Redesigning a minibinder against a VOC family protein

The target was a VOC family protein from Flavobacteriaceae, possibly a single domain of it. Its site included a stretch from I89 to W94, a loop running from A155 to R165, and a patch where aromatic side chains lay near the acids E110 and E135 in the strands.

Target sequence: MLIKEITLFTNNILRQKEFYRHILDFELVFDSADKIAFNSGDSVLSFQYKEAVKPSHLAFNIPSNKIEGALQWLQRRVEILPDGDNLIIDFKNWNAKAIYFYDADKNIMEFIARKDLGLNSRVNFSSASVLSISEIGIATTNIEAIYNQINAIKAIPVFDGNFQRFCAVGNDMGLFILINKTAKKWFPTREEAFTSEFIIKGDYNFSFINGEIKEIS

Starting binder, 88 residues: MKRRKSPEERRLDRSRAELQRLLARLSGDTPEGARLRADAEQYIGLLLRNARKVAYPDAPQRDPGSSPEEKLAEAAGVRRRARAHLRR

All structures and changes in binding described here were computed, not measured. Each round applied several swaps to the incumbent, the best design so far. Swaps always refer to the binder.

Round 1 evaluated R52A+Y56N+E69P+E70D, which was predicted to bind far more weakly than the starting design. Binder R52, in helix 2, had formed a salt bridge with target D116 and a hydrogen bond to the N93 backbone, while binder Y56 lay against target K92. Alanine could make neither polar link, which may have contributed, but the variant had no reliable placement to inspect.

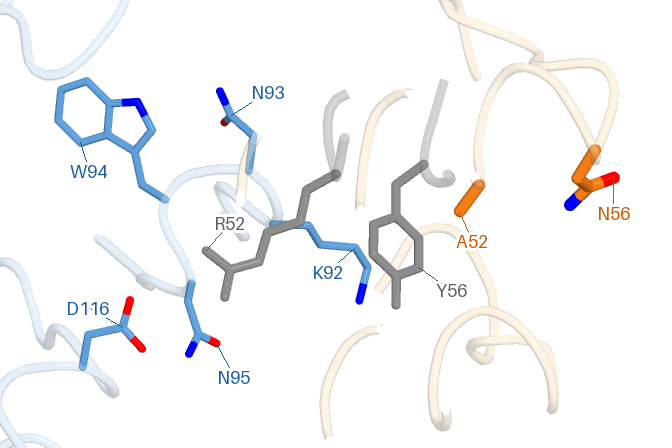
R52A+Y56N laid onto the earlier pose near target K92, N93 and D116, with old side chains gray, new ones orange and target residues blue. Throughout, dashed lines are the polar contacts of just the one model drawn; the text goes by what most predictions agree on, which may be fewer bonds.

In round 2, modeling suggested that R49N+E69Q loosened binding. Binder R49 had reached from helix 2 to target N93 and F159, hydrogen bonding to the F159 backbone. The new pose was uncertain, but position 69 had made no lasting contact, so the shorter side chain at 49 was the likelier cause.

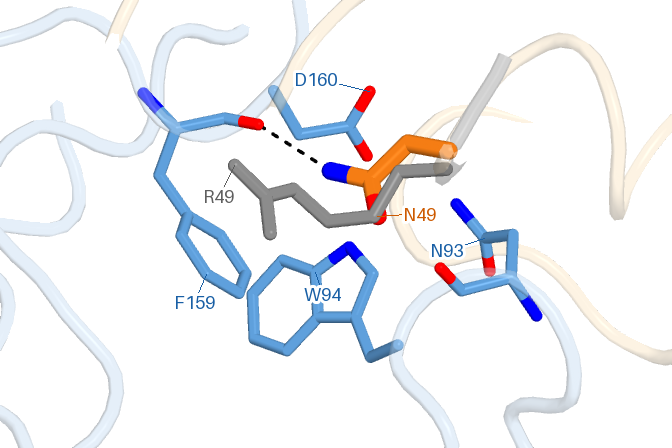
R49N near target N93, W94 and F159.

Round 3's Q42E+R49M+P60Q+D63N probably impaired binding. Besides removing the hydrogen-bonding group of R49, it altered binder residues resting on target P157 (Q42), I89 to F91 (P60) and F166 (D63). No dependable complex emerged to separate these effects.

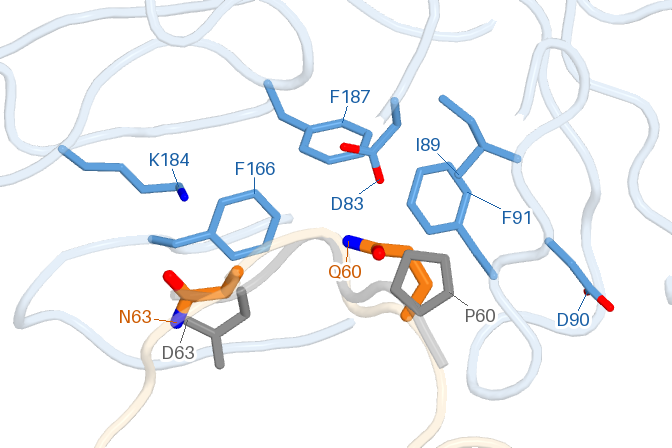
P60Q+D63N near target I89, F91 and F166.

The R16V+Q61M+E69P+K71Y variant of round 4 was predicted to engage the target far more strongly, and it became the incumbent. The pose shifted. Y71, in binder helix 3, hydrogen bonded to the backbone of target G161, where lysine had made no lasting contact, and binder Q42 gained a bond to the V158 backbone. M61 only grazed target F91 and N93, as glutamine had, and P69 stayed off the interface. Binder positions 16 and 52 both lost their salt bridges to target D116. The new backbone bonds may have outweighed that loss, though no single swap could be credited.

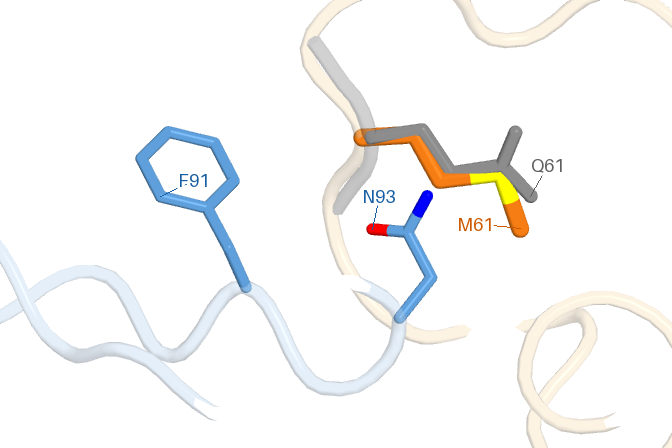
Q61M beside target F91 and N93.

For K53A+P60S in round 5, the model expected binding to hold about level, and the incumbent stayed. Binder A53 gave up lysine's salt bridge to target D160, and S60 kept F91 but lost I89 and D90. Meanwhile binder R49 reached target W94 and R52 regained D116. Either the lost contacts mattered little or these gains offset them.

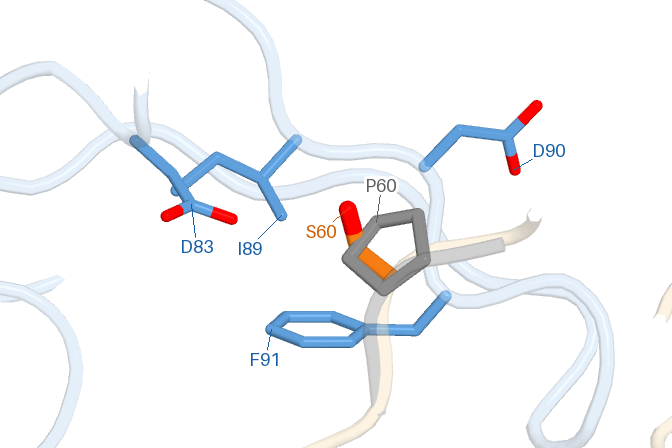
P60S near target I89, D90 and F91.

Round 6 tested L46W+K53M+R62L+Y71F, and this binder was predicted to bind far more weakly. Binder R62, in the loop after helix 2, had lain against target F91, W94 and F166 while hydrogen bonding to Y100 and pairing with E110 and E135. Leucine kept the aromatic contacts and added F187 and a backbone bond to K184, but lost those polar partners. F71 lacked the hydroxyl to bond with target G161, M53 lost D160, and binder Q42 lost its backbone bond. Broader contact by W46 along target V158 to D160 evidently did not compensate.

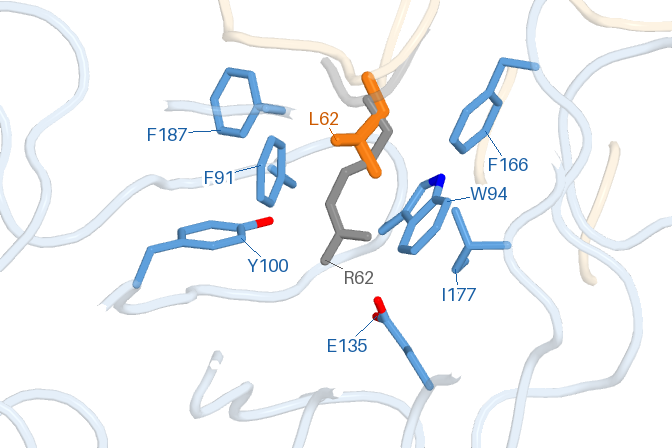
R62L among target F91, W94, Y100, E135 and F166.

The modeling in round 7 indicated that R52H+Y56P+P60L+R62A greatly loosened binding. These swaps altered the binder's contacts along target I89 to N93, and alanine at 62 could reach neither acid. The binder could not be placed reliably, so the cost of each swap was unknown.

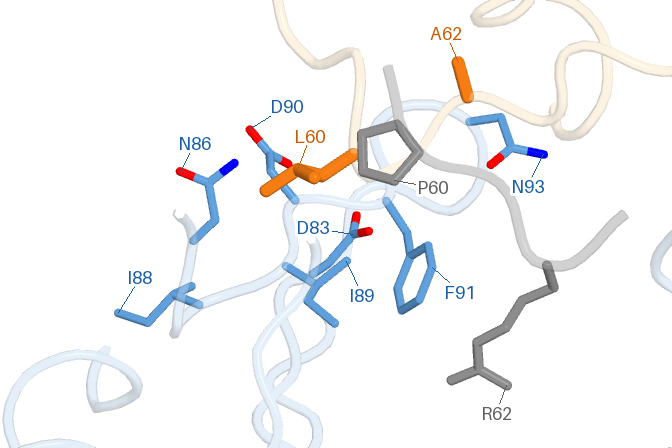
R62A+P60L laid onto the earlier pose near target I89, F91 and N93.

Q42W+K53S+Y56Q+P60Y, in round 8, probably impaired binding severely, and its pose was unresolved. Since small residues at 53 and 60 had been tolerated, suspicion fell on the bulky rings at 42 and 60, or on losing the tyrosine beside target K92. Tryptophan also removed the amide of binder Q42, which had bonded to target V158.

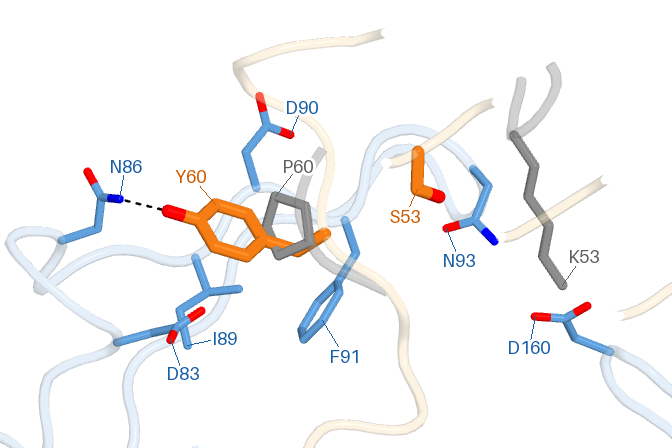
P60Y+K53S near target I89, F91, N93 and D160.

In round 9, the Y56L+D63E variant was expected to engage the target less strongly. Binder L56 still touched target K92, and the longer E63 kept R165 and F166 while adding a salt bridge to K184. The contacts did not explain the decline.

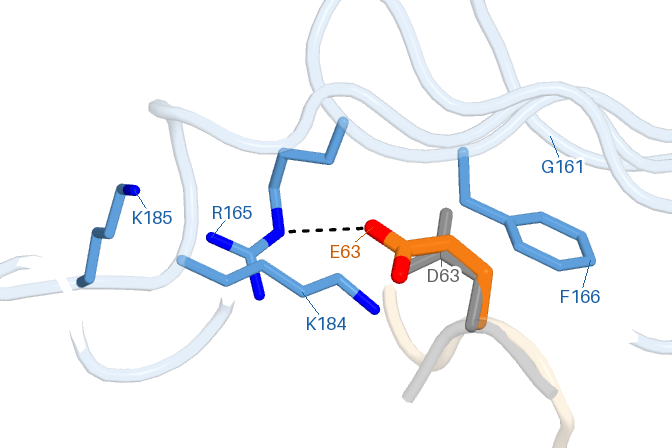
D63E near target R165, F166 and K184.

For round 10's Q42Y+R49Q+R52L+R62M, the model expected binding to fall steeply and found no trustworthy pose. Three binder arginines disappeared together, including the one paired with target E110 and E135. Neutral replacements presumably could not sustain that polar network.

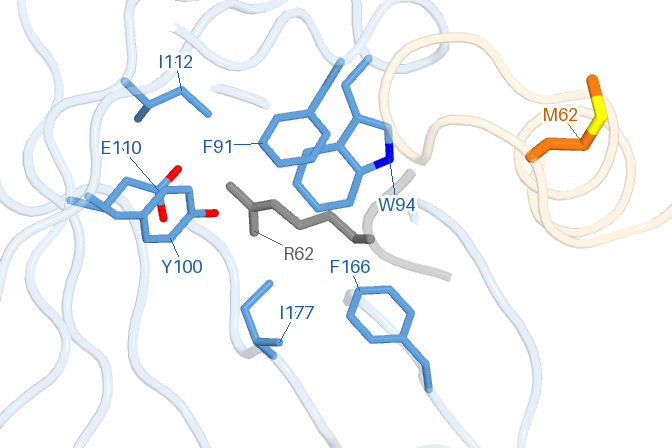
R62M laid onto the earlier pose near target F91, W94, Y100 and E110.

Round 11 evaluated R62E+G65W, a binder predicted to bind more weakly. E62 retained the target's aromatic residues and the Y100 hydrogen bond, but its reversed charge could not pair with E110 or E135. Binder W65 newly leaned on target R165, and R52 recovered D116. These gains may have softened the loss, which was smaller than in round 6.

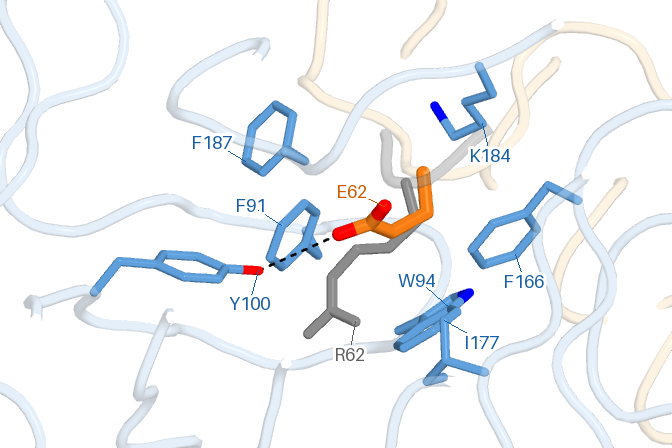
R62E among target F91, W94, Y100 and F187.

The modeled complex in round 12 suggested that A38F+P64D tightened binding, and this design became the incumbent. Neither position had made lasting contact before. F38 extended from binder helix 2 onto target A155, I156 and P157, a nonpolar surface suited to a phenyl ring. Binder D64 took over the salt bridge to target R165 from D63, which now sat near the like-charged D160, and R52 again paired with D116. The added nonpolar contact was a plausible source of the gain, but the swaps were not tested separately.

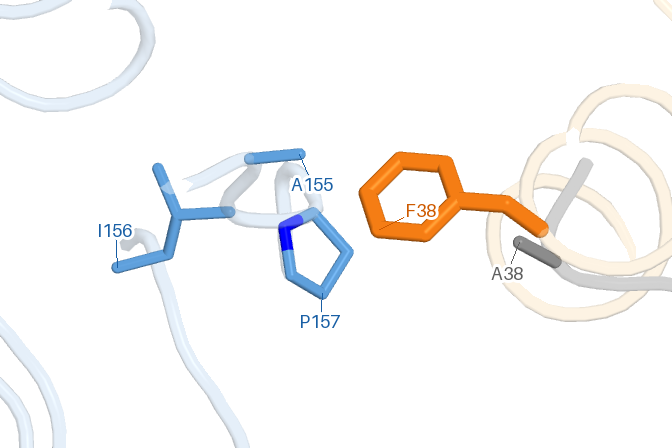
A38F against target A155, I156 and P157.

In round 13, L46M+R49F+D64G+Y71F probably weakened binding greatly. The swaps removed the binder groups that had bonded to target F159, R165 and G161, and changed the leucine resting on V158 and F159. The resulting pose was too uncertain to interpret.

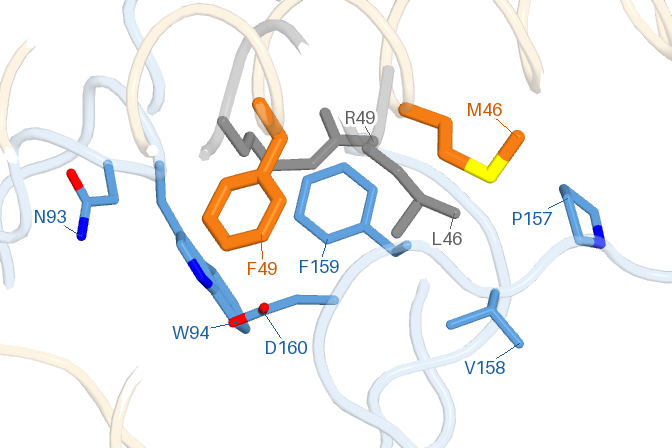
R49F+L46M near target N93, V158 and F159.

The R49L+K53F+Y56E+R62I variant of round 14 was predicted to engage the target far less strongly, with no settled pose. It traded three basic binder residues for hydrophobic ones and added an acid, probably a poor match for a site carrying E110, E135 and D160.

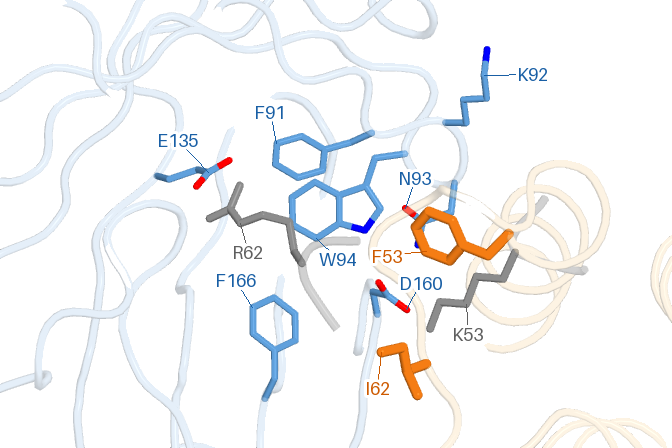
R62I+K53F laid onto the earlier pose near target W94, E135 and D160.

For R49I+R62L in round 15, the model expected a large drop in binding. Changing only these arginines was enough to leave the binder without a reliable placement. Hydrophobic bulk apparently could not replace their reach and polar bonding, though their separate shares remained unknown.

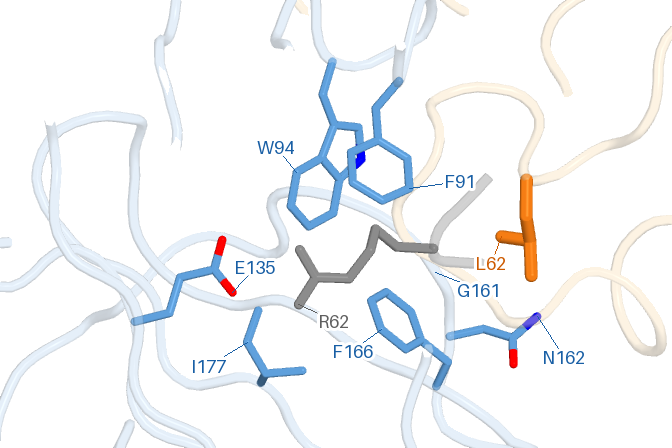
R62L laid onto the earlier pose near target F91, W94, E135 and F166.

Round 16 examined K53T+R62I+D64W+Y71S, which was predicted to bind far more weakly. The charges that had paired with target D160, E110, E135 and R165 were gone, and serine was probably too short to reach G161 as tyrosine had. No credible pose was available to check this.

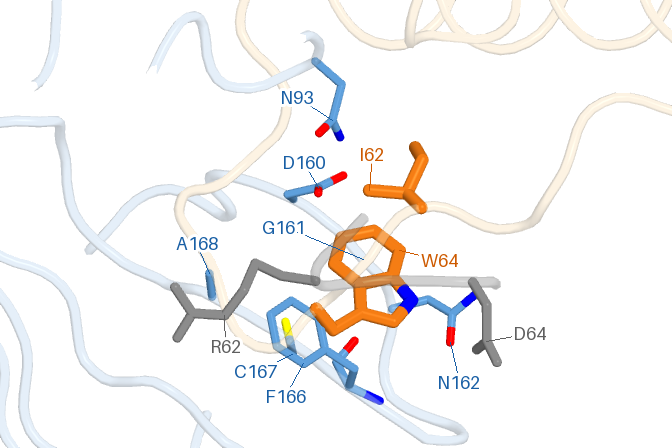
R62I+D64W laid onto the earlier pose near target D160, G161 and F166.

Modeling in round 17 suggested that F38V+L46G+A59M+Y71R sharply loosened binding, even with the arginines intact. Valine and glycine offered less nonpolar surface to target A155 to F159, and glycine may have destabilized binder helix 2. The swaps also enlarged the residue beside target K92 and removed the tyrosine bonded to G161. The doubtful pose left the cause open.

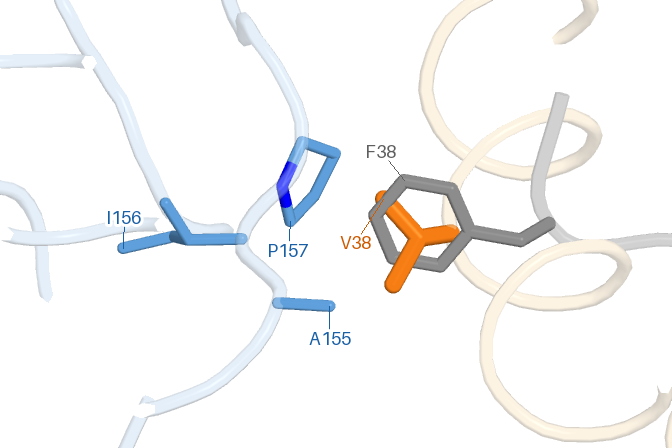
F38V near target A155, I156 and P157.

In round 18, L46Y+R49N+R62K+D63E probably impaired binding by a wide margin. Binder K62 kept the salt bridges to target E110 and E135 but lost Y100. N49 still bonded to the F159 backbone without arginine's broader contact, Y46 touched only V158, and E63 remained near D160. Binder R52 and Y71 also lost their hydrogen bonds to the target backbone. Keeping the positive charge at 62 was thus not enough to preserve this interface.

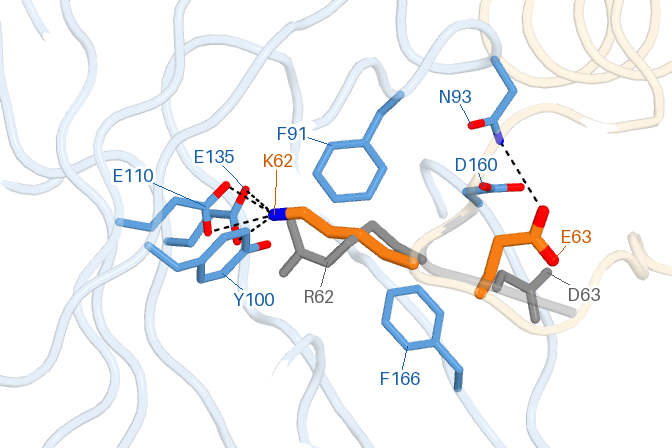
R62K+D63E near target Y100, E110, E135 and D160.

The best design overall was the round 12 incumbent, carrying R16V+A38F+Q61M+P64D+E69P+K71Y. It was predicted to bind far more strongly than the start, and its interface was modeled with confidence.

Final sequence: MKRRKSPEERRLDRSVAELQRLLARLSGDTPEGARLRFDAEQYIGLLLRNARKVAYPDAPMRDDGSSPPEYLAEAAGVRRRARAHLRR

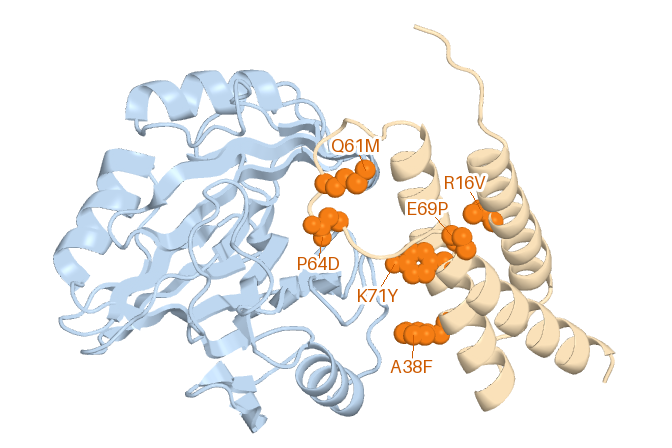
The final complex, with the target pale blue, the binder pale orange and side chains that differ from the start as orange spheres.

The predictions favored arginine at binder position 62, where one side chain could lie among target F91, W94 and F166 while bonding to Y100, E110 and E135. They also favored arginine at 49, against N93 and F159, and at 52, near N93 and D116. Along the target's A155 to R165 loop, the preferred binder offered nonpolar F38 and L46, backbone hydrogen bonds from Q42 and Y71, and an acid at 64 for R165. Tyrosine remained the choice at 56, beside K92, whereas 53 and 60 tolerated small residues and the R16 salt bridge was dispensable. Because swaps always came in groups, these preferences were inferences. The changes to avoid were replacing the interface arginines, especially with hydrophobic residues, and trading away hydrogen bonds to the target backbone for extra bulk.